Side-chain changes in a minibinder for an Acidisoma lipoyl-binding protein

The target is a lipoyl-binding domain-containing protein from Acidisoma: MDIELVMPVLGEEMEEGQMRTWVKSEGDAVEQGEVIAIISTPKLDMDLECPATGFLKTILVDEDETAAIGAVLAIIETEDEDDAEREAPEQDDEA

The starting design is an 88-residue minibinder: SNASYFEYLDPEVAERVRRLVEELAEDPGDEEALQRVIDLYRELARADDEAGAAYLYQRFSVRFGPHSDLYGRFMDANREFYEEILQQ

Structure prediction before any mutation:
């Protein structure tokens, strides 16, 4: 499942923000809550945290480029994160 | 940035954000709780409190993730608000 990472609306007078730093690269594994980029506006810098666990599939706005609010900054490809580390249910009931 | 702000997240705003997001997390089906979060987000953005709006956006997005109806509804509300701002 692909998740769009978008430039958030931070203020009524905000029209765009700048991609200051990508902490991750395309193809890197990412975790929910992990800082993956820093966005800059004239007033502040914001750590952009990844909303999902998966891979940073595609970067659409490179460092030093600007993007309007609502624009897609990157695509995150999510894995099936349903705690699948666990194996299938075991059937070794009592014998 | 090099803006004149030395502290850009008001502690009282941060507490309101944490409280509302936690209340919603305790009962994700509570439509009024979701609306209170959406209303606060828009209030912060209208007040040009970029730090508060960013903080709320991040806590919501990370707390609920993209697999919930809540995330989708919040993103839709953001897009609607952006369209309103653009019409100004």
């Amino acid at each position: 499942m692909d998740i769009e990472l978008v430039m958030p609306v931070l203020g009524e007078e905000m029209e765009e923000g700048q991609m200051r730093t990508w902490v991750k690269s395309e193809g890197d594994a990412v975790e929910q809550g992990e800082v993956i980029a820093i966005i800059s506006t004239p007033k502040l810098d914001m750590d952009l945290e990844c909303p999902a666990t998966g891979f940073l599939k595609t970067i659409l706005v490179d460092e030093d480029e600007t993007a309007a609010i609502g624009a897609v900054l990157a695509i995150i490809e999510t894995e099936d994160e349903d705690d699948a580390e666990r194996e299938a249910p075991e059937q070794d009931d009592e014998a | 940035s090099n803006a004149s702000y030395f502290e850009y997240l008001d502690p009282e705003v941060a507490e309101r954000v944490r409280r509302l997001v936690e209340e919603l997390a305790e009962d994700p089906g509570d439509e009024e709780a979701l609306q209170r979060v959406i209303d606060l987000y828009r209030e912060l953005a209208r007040a040009d409190d970029e730090a508060g709006a960013a903080y709320l956006y991040q806590r919501f997005s990370v707390r609920f993730g993209p697999h919930s109806d809540l995330y989708g509804r919040f993103m839709d509300a953001n897009r609607e608000f952006y369209e309103e701002i653009l019409q100004q």

All structures and binding outcomes here are computed, and none has been measured.

The first step is Y82M, in the binder's fourth helix, where Tyr82 rests against the target's Ile69. Predicted binding suffers badly. The variant cannot be placed on the target with confidence, so its contacts offer no explanation. The starting design remains the parent, the best design so far, on which the next mutation is made.

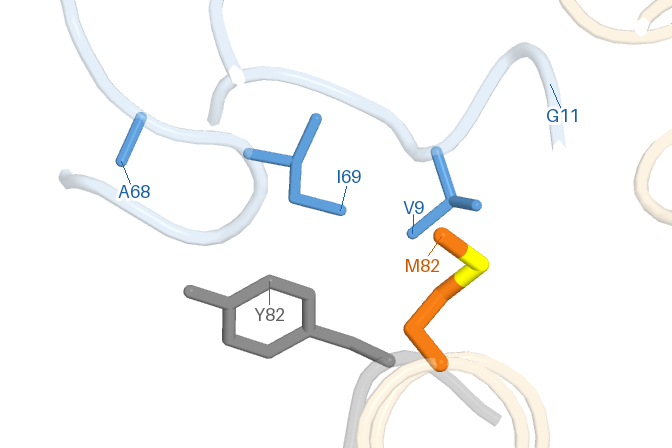
Y82M laid onto the parent's pose, with the old side chain gray, the new one orange, and target residues including Val9 and Ile69 blue. Dashes in these pictures mark polar contacts in a single prediction; only those that persist from model to model count as bonds in the text.

A45Y changes a second-helix alanine that lies against the target's Gly11 and shares a backbone hydrogen bond with its Glu12. Applied to the parent, it strongly disfavors predicted binding. No reliable pose emerges, perhaps because a ring cannot fit where the two backbones come so close.

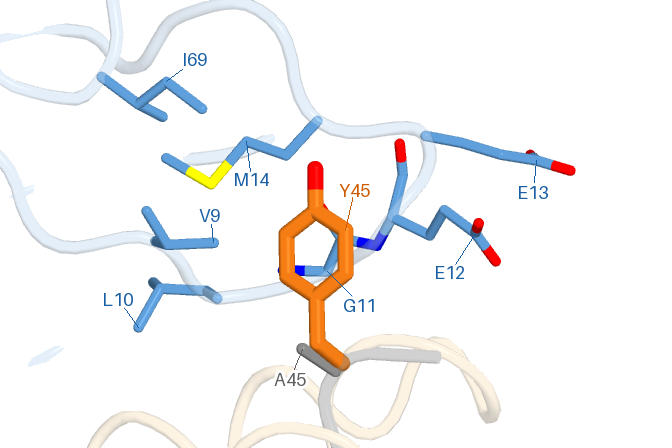
A45Y laid onto the parent's pose, beside target residues Val9 through Met14.

Q58H alters the third helix, where Gln58 touches the target's Met46 and Glu49 and hydrogen-bonds to the backbone of its Asp47. The modelled interaction suffers. The variant's placement is uncertain, but histidine may be unable to reach that backbone as glutamine's flexible amide does.

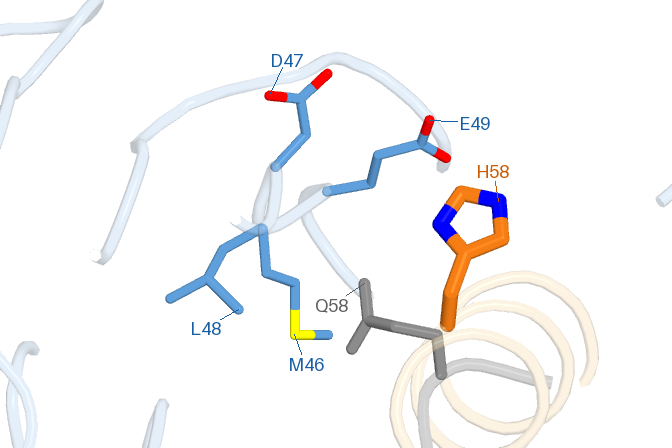
Q58H with target residues Met46 through Glu49.

A3L enlarges a residue in the binder's opening loop that only grazes the target's Lys43. Predicted binding is severely impaired. There is no trustworthy pose, and so faint an original contact does not explain the loss.

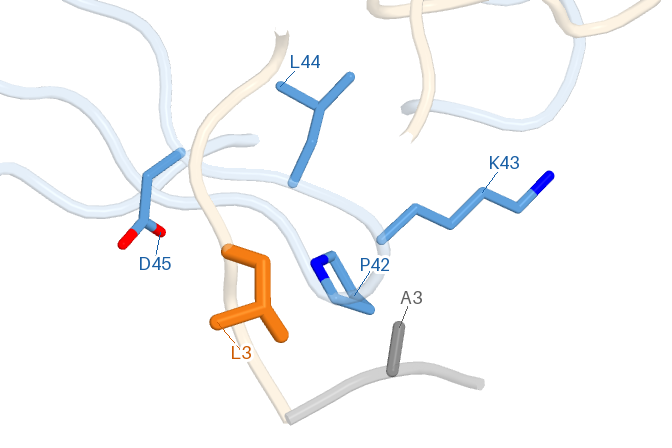
A3L laid onto the parent's pose, beside target residues Pro42 through Asp45.

A45K returns to the alanine next to the target's Gly11 and Glu12. The variant is predicted to fall far short of the parent and has no dependable pose. Lysine might have complemented the nearby glutamates, but its failure alongside tyrosine suggests that size matters more here.

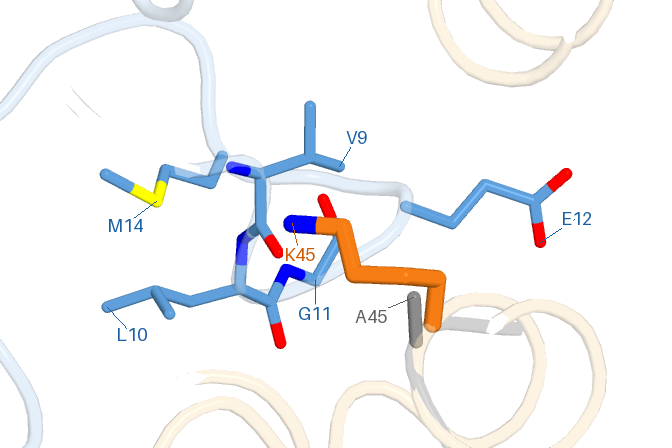
A45K laid onto the parent's pose, near target residues Leu10, Gly11 and Glu12.

P66N replaces a proline in the loop after the third helix, which sits against the target's Ile3 and Ala52. Predicted binding improves greatly, and this variant becomes the parent. Asn66 only brushes the target's Gln32, Pro51 and Ala52, and the binder's Ala45 loses its packing against Gly11. These contacts do not explain the gain. Possibly, removing proline's rigid ring lets the loop settle more comfortably.

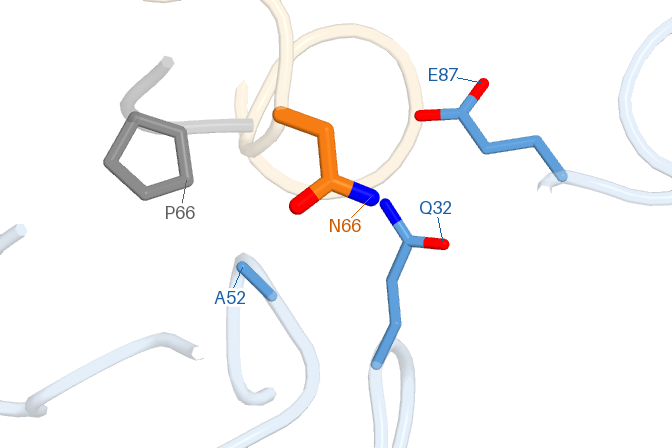
P66N, with the old binder laid onto the new pose, near target residues Gln32, Ala52 and Glu87.

G65A adds a methyl group in the same loop, where Gly65 lightly contacts the target's Ile3, Gln32, Pro51 and Ala52. Applied to the new parent, it disfavors predicted binding. Ala65 does rest against Pro51, but the loop may need a backbone shape that glycine adopts more easily.

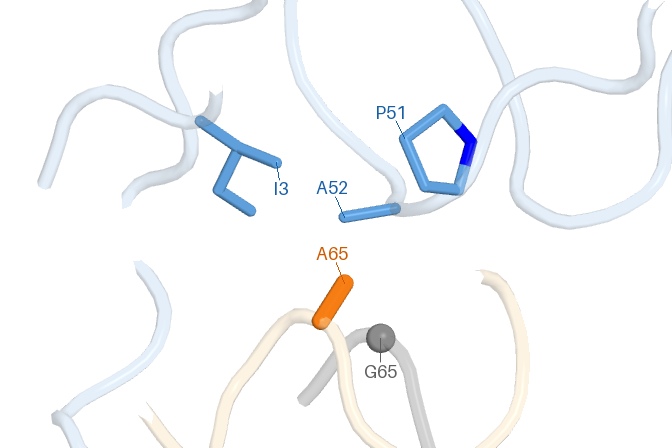
G65A with target residues Ile3, Pro51 and Ala52.

V62W changes a third-helix valine that nestles against the target's Gly33 and Glu49 and hydrogen-bonds through its own backbone to Gln32. The computed interaction suffers heavily. Trp62 keeps the hydrogen bond but loses the packing, and the binder's Tyr5 lets go of the target's Leu44 and Asp45. The large ring probably shifts the binder enough to disturb contacts elsewhere.

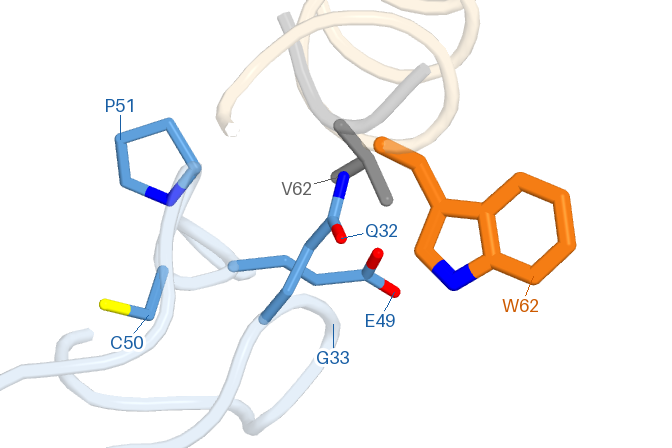
V62W with target residues including Gln32, Gly33 and Glu49.

E50M removes a charge early in the third helix, where Glu50 touches the target's Leu10, Thr41, Lys43 and Leu44 and hydrogen-bonds to Thr41. Predicted binding is preserved, and the parent stays as it is. Met50 gives up Thr41 but keeps the other three neighbors, suggesting that packing by a long side chain counts for more than the charge.

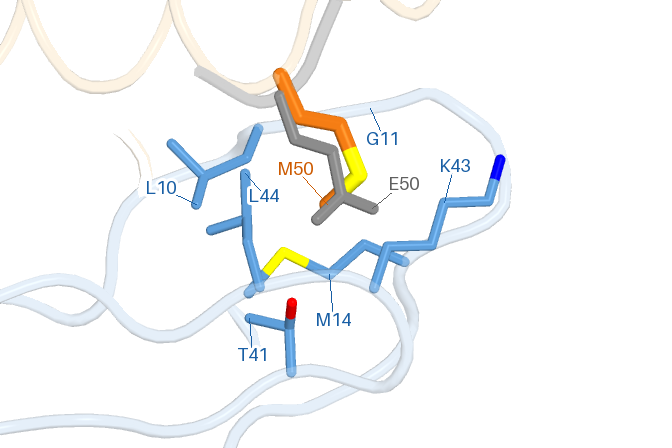
E50M with target residues including Leu10, Thr41, Lys43 and Leu44.

Q58H comes up again, now alongside Asn66, with Gln58 still contacting the target's Met46, Glu49 and Asp47 backbone. The variant is predicted to underperform the parent by a wide margin. His58 touches and hydrogen-bonds to Glu49 but loses Met46 and Asp47. The binder's Ala3 and Tyr5 also lose their backbone bonds to the target's Asp45, so glutamine likely helps align the binder along this strand.

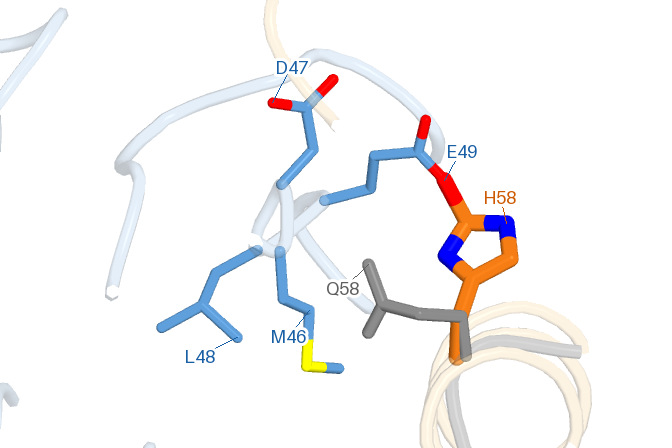
Q58H with the target's Met46, Asp47, Leu48 and Glu49.

G65W puts tryptophan in place of the loop glycine that skims the target's Ile3, Gln32, Pro51 and Ala52. Modelled binding suffers sharply. Trp65 lies against the target's Met1, Ile3, Pro51, Ala52 and Thr78 and hydrogen-bonds to the Pro51 backbone. Meanwhile, the binder's Tyr71 loses Pro51, and its Val62 trades packing on Glu49 for Gln32. As with alanine, the added contact seems not to repay the loss of glycine's compactness or flexibility.

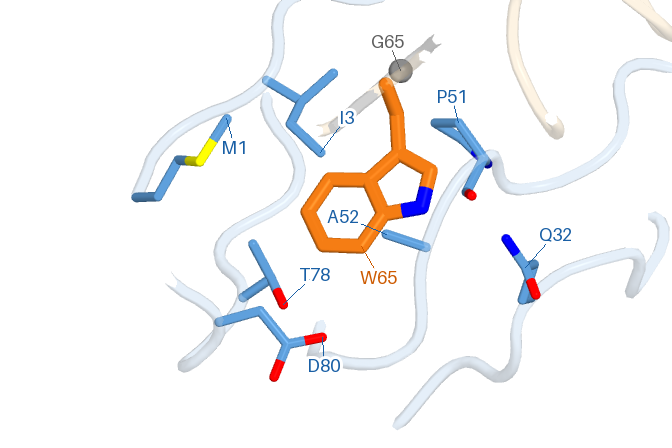
G65W with target residues including Met1, Ile3, Pro51, Ala52 and Thr78.

F6R replaces an opening-loop phenylalanine that has no lasting contact with the target. The mutation favors predicted binding and joins P66N in the parent. Arg6 forms salt bridges with the target's Asp47 and Glu49, and the binder's Val62 gains packing against Gln32. A long, positive side chain probably suits these two acids, which lie on the same face of a strand.

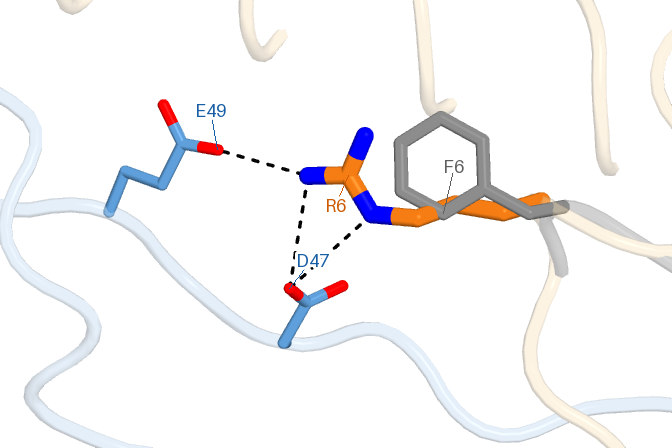
F6R with target residues Asp47 and Glu49.

A53W enlarges a third-helix alanine that sits against the target's Leu10. The predicted interaction suffers greatly. Trp53 spreads across Val9, Leu10 and Gly11, while the binder's Glu50 picks up Gly11 and its Tyr82 bonds to the Met14 backbone. However, the target's Glu12 loses its backbone bond to the binder's Ala45, along with its salt bridge and packing with Arg46. The ring likely wedges this target loop away from the second helix.

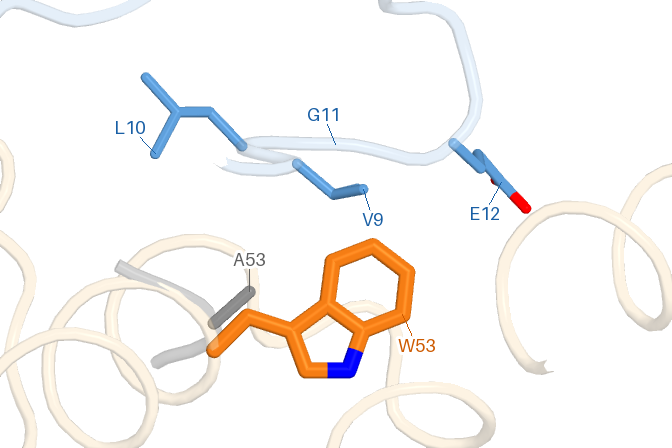
A53W with target residues Val9 through Glu12.

Y82A trims the fourth-helix tyrosine, which in this parent touches the target's Ile69 and hydrogen-bonds to its Glu15 backbone. Predicted binding is improved, and the mutation is carried forward. Ala82 keeps Ile69 without the hydrogen bond, and the binder's Ala45, Ile85 and Leu86 gain contacts with the target's Leu10, Ile69 and Glu15, respectively. In exchange, the binder's Arg46 stops packing against Glu12, and its His67 and Arg79 lose hydrogen bonds to Glu87 and the Gly70 backbone. A very small residue may let the helix sit closer in a way methionine would not, although methionine was tried on a different parent.

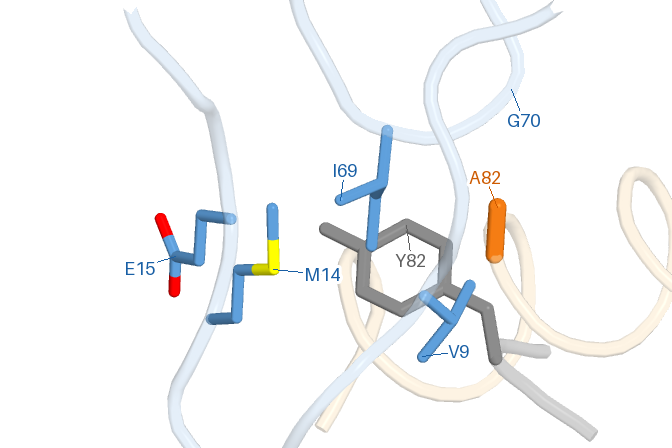
Y82A with target residues including Glu15, Ile69 and Gly70.

A25W changes a first-helix alanine with no steady partner on the target. The variant is predicted to perform like the parent and is not kept. Trp25 finds no steady partner either, which likely explains the tolerance. Elsewhere, the binder's Ser68 gains contact with the target's Met1, and its Arg59 loses a salt bridge to Glu49.

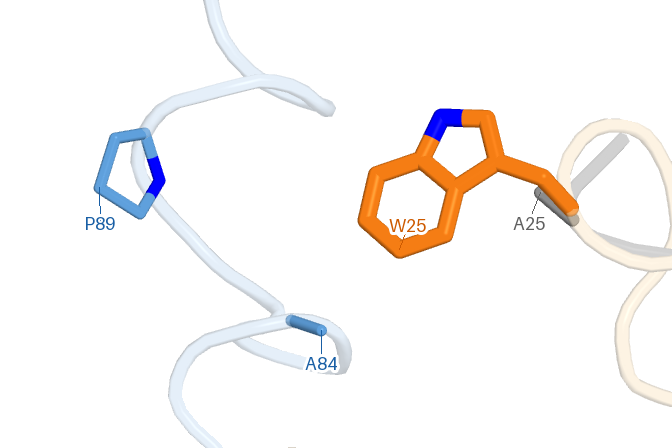
A25W with target residues Ala84 and Pro89.

H67N swaps a loop histidine that leans on Asp83 and Ala84 in the target's acidic tail. Computed binding is essentially unaffected, so the parent stands. Asn67 keeps both contacts, suggesting that the ring is dispensable, though the binder's Arg59 again loses its salt bridge.

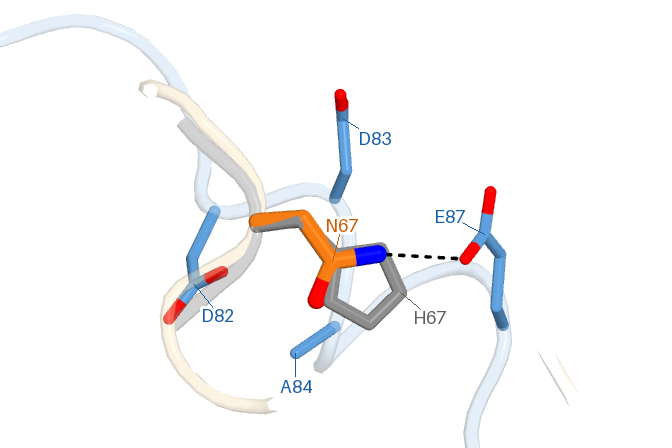
H67N with target residues Asp82, Asp83, Ala84 and Glu87.

The best design of the series is F6R+P66N+Y82A, which has a confidently modelled interface and is predicted to bind far better than the start: SNASYREYLDPEVAERVRRLVEELAEDPGDEEALQRVIDLYRELARADDEAGAAYLYQRFSVRFGNHSDLYGRFMDANREFAEEILQQ

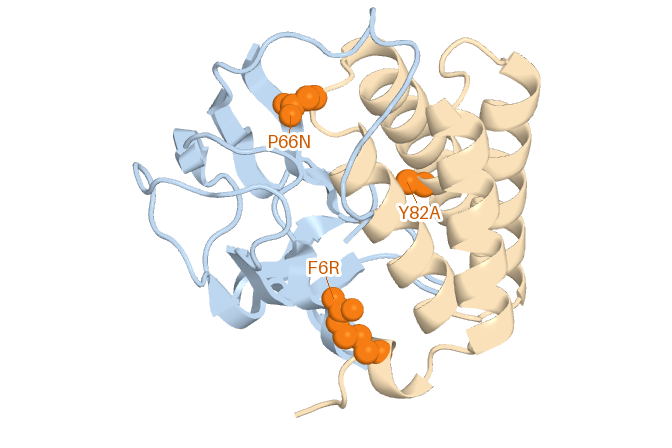
The final complex, with the target pale blue, the binder pale orange, and the side chains changed by F6R+P66N+Y82A as orange spheres.

The predictions favor a binder that holds two main stretches of this target. Along the target's Leu44 to Glu49 strand, they favor backbone hydrogen bonds from the binder's Ala3 and Tyr5, glutamine at 58, a compact valine at 62, and arginine at 6 to meet the paired acids. Around the target's Val9 to Glu15 loop and nearby Ile69, they favor alanine at binder positions 45, 53 and 82, with Tyr41, Phe81, Ile85 and Leu86 providing the surrounding packing.

In the binder's loop after the third helix, the predictions prefer glycine at 65 and asparagine over proline at 66, while positions 25, 50 and 67 tolerate the substitutions tried. They argue against histidine at 58, methionine at 82, and extra bulk at 3, 45, 53, 62 or 65, even where a larger side chain touches more of the target.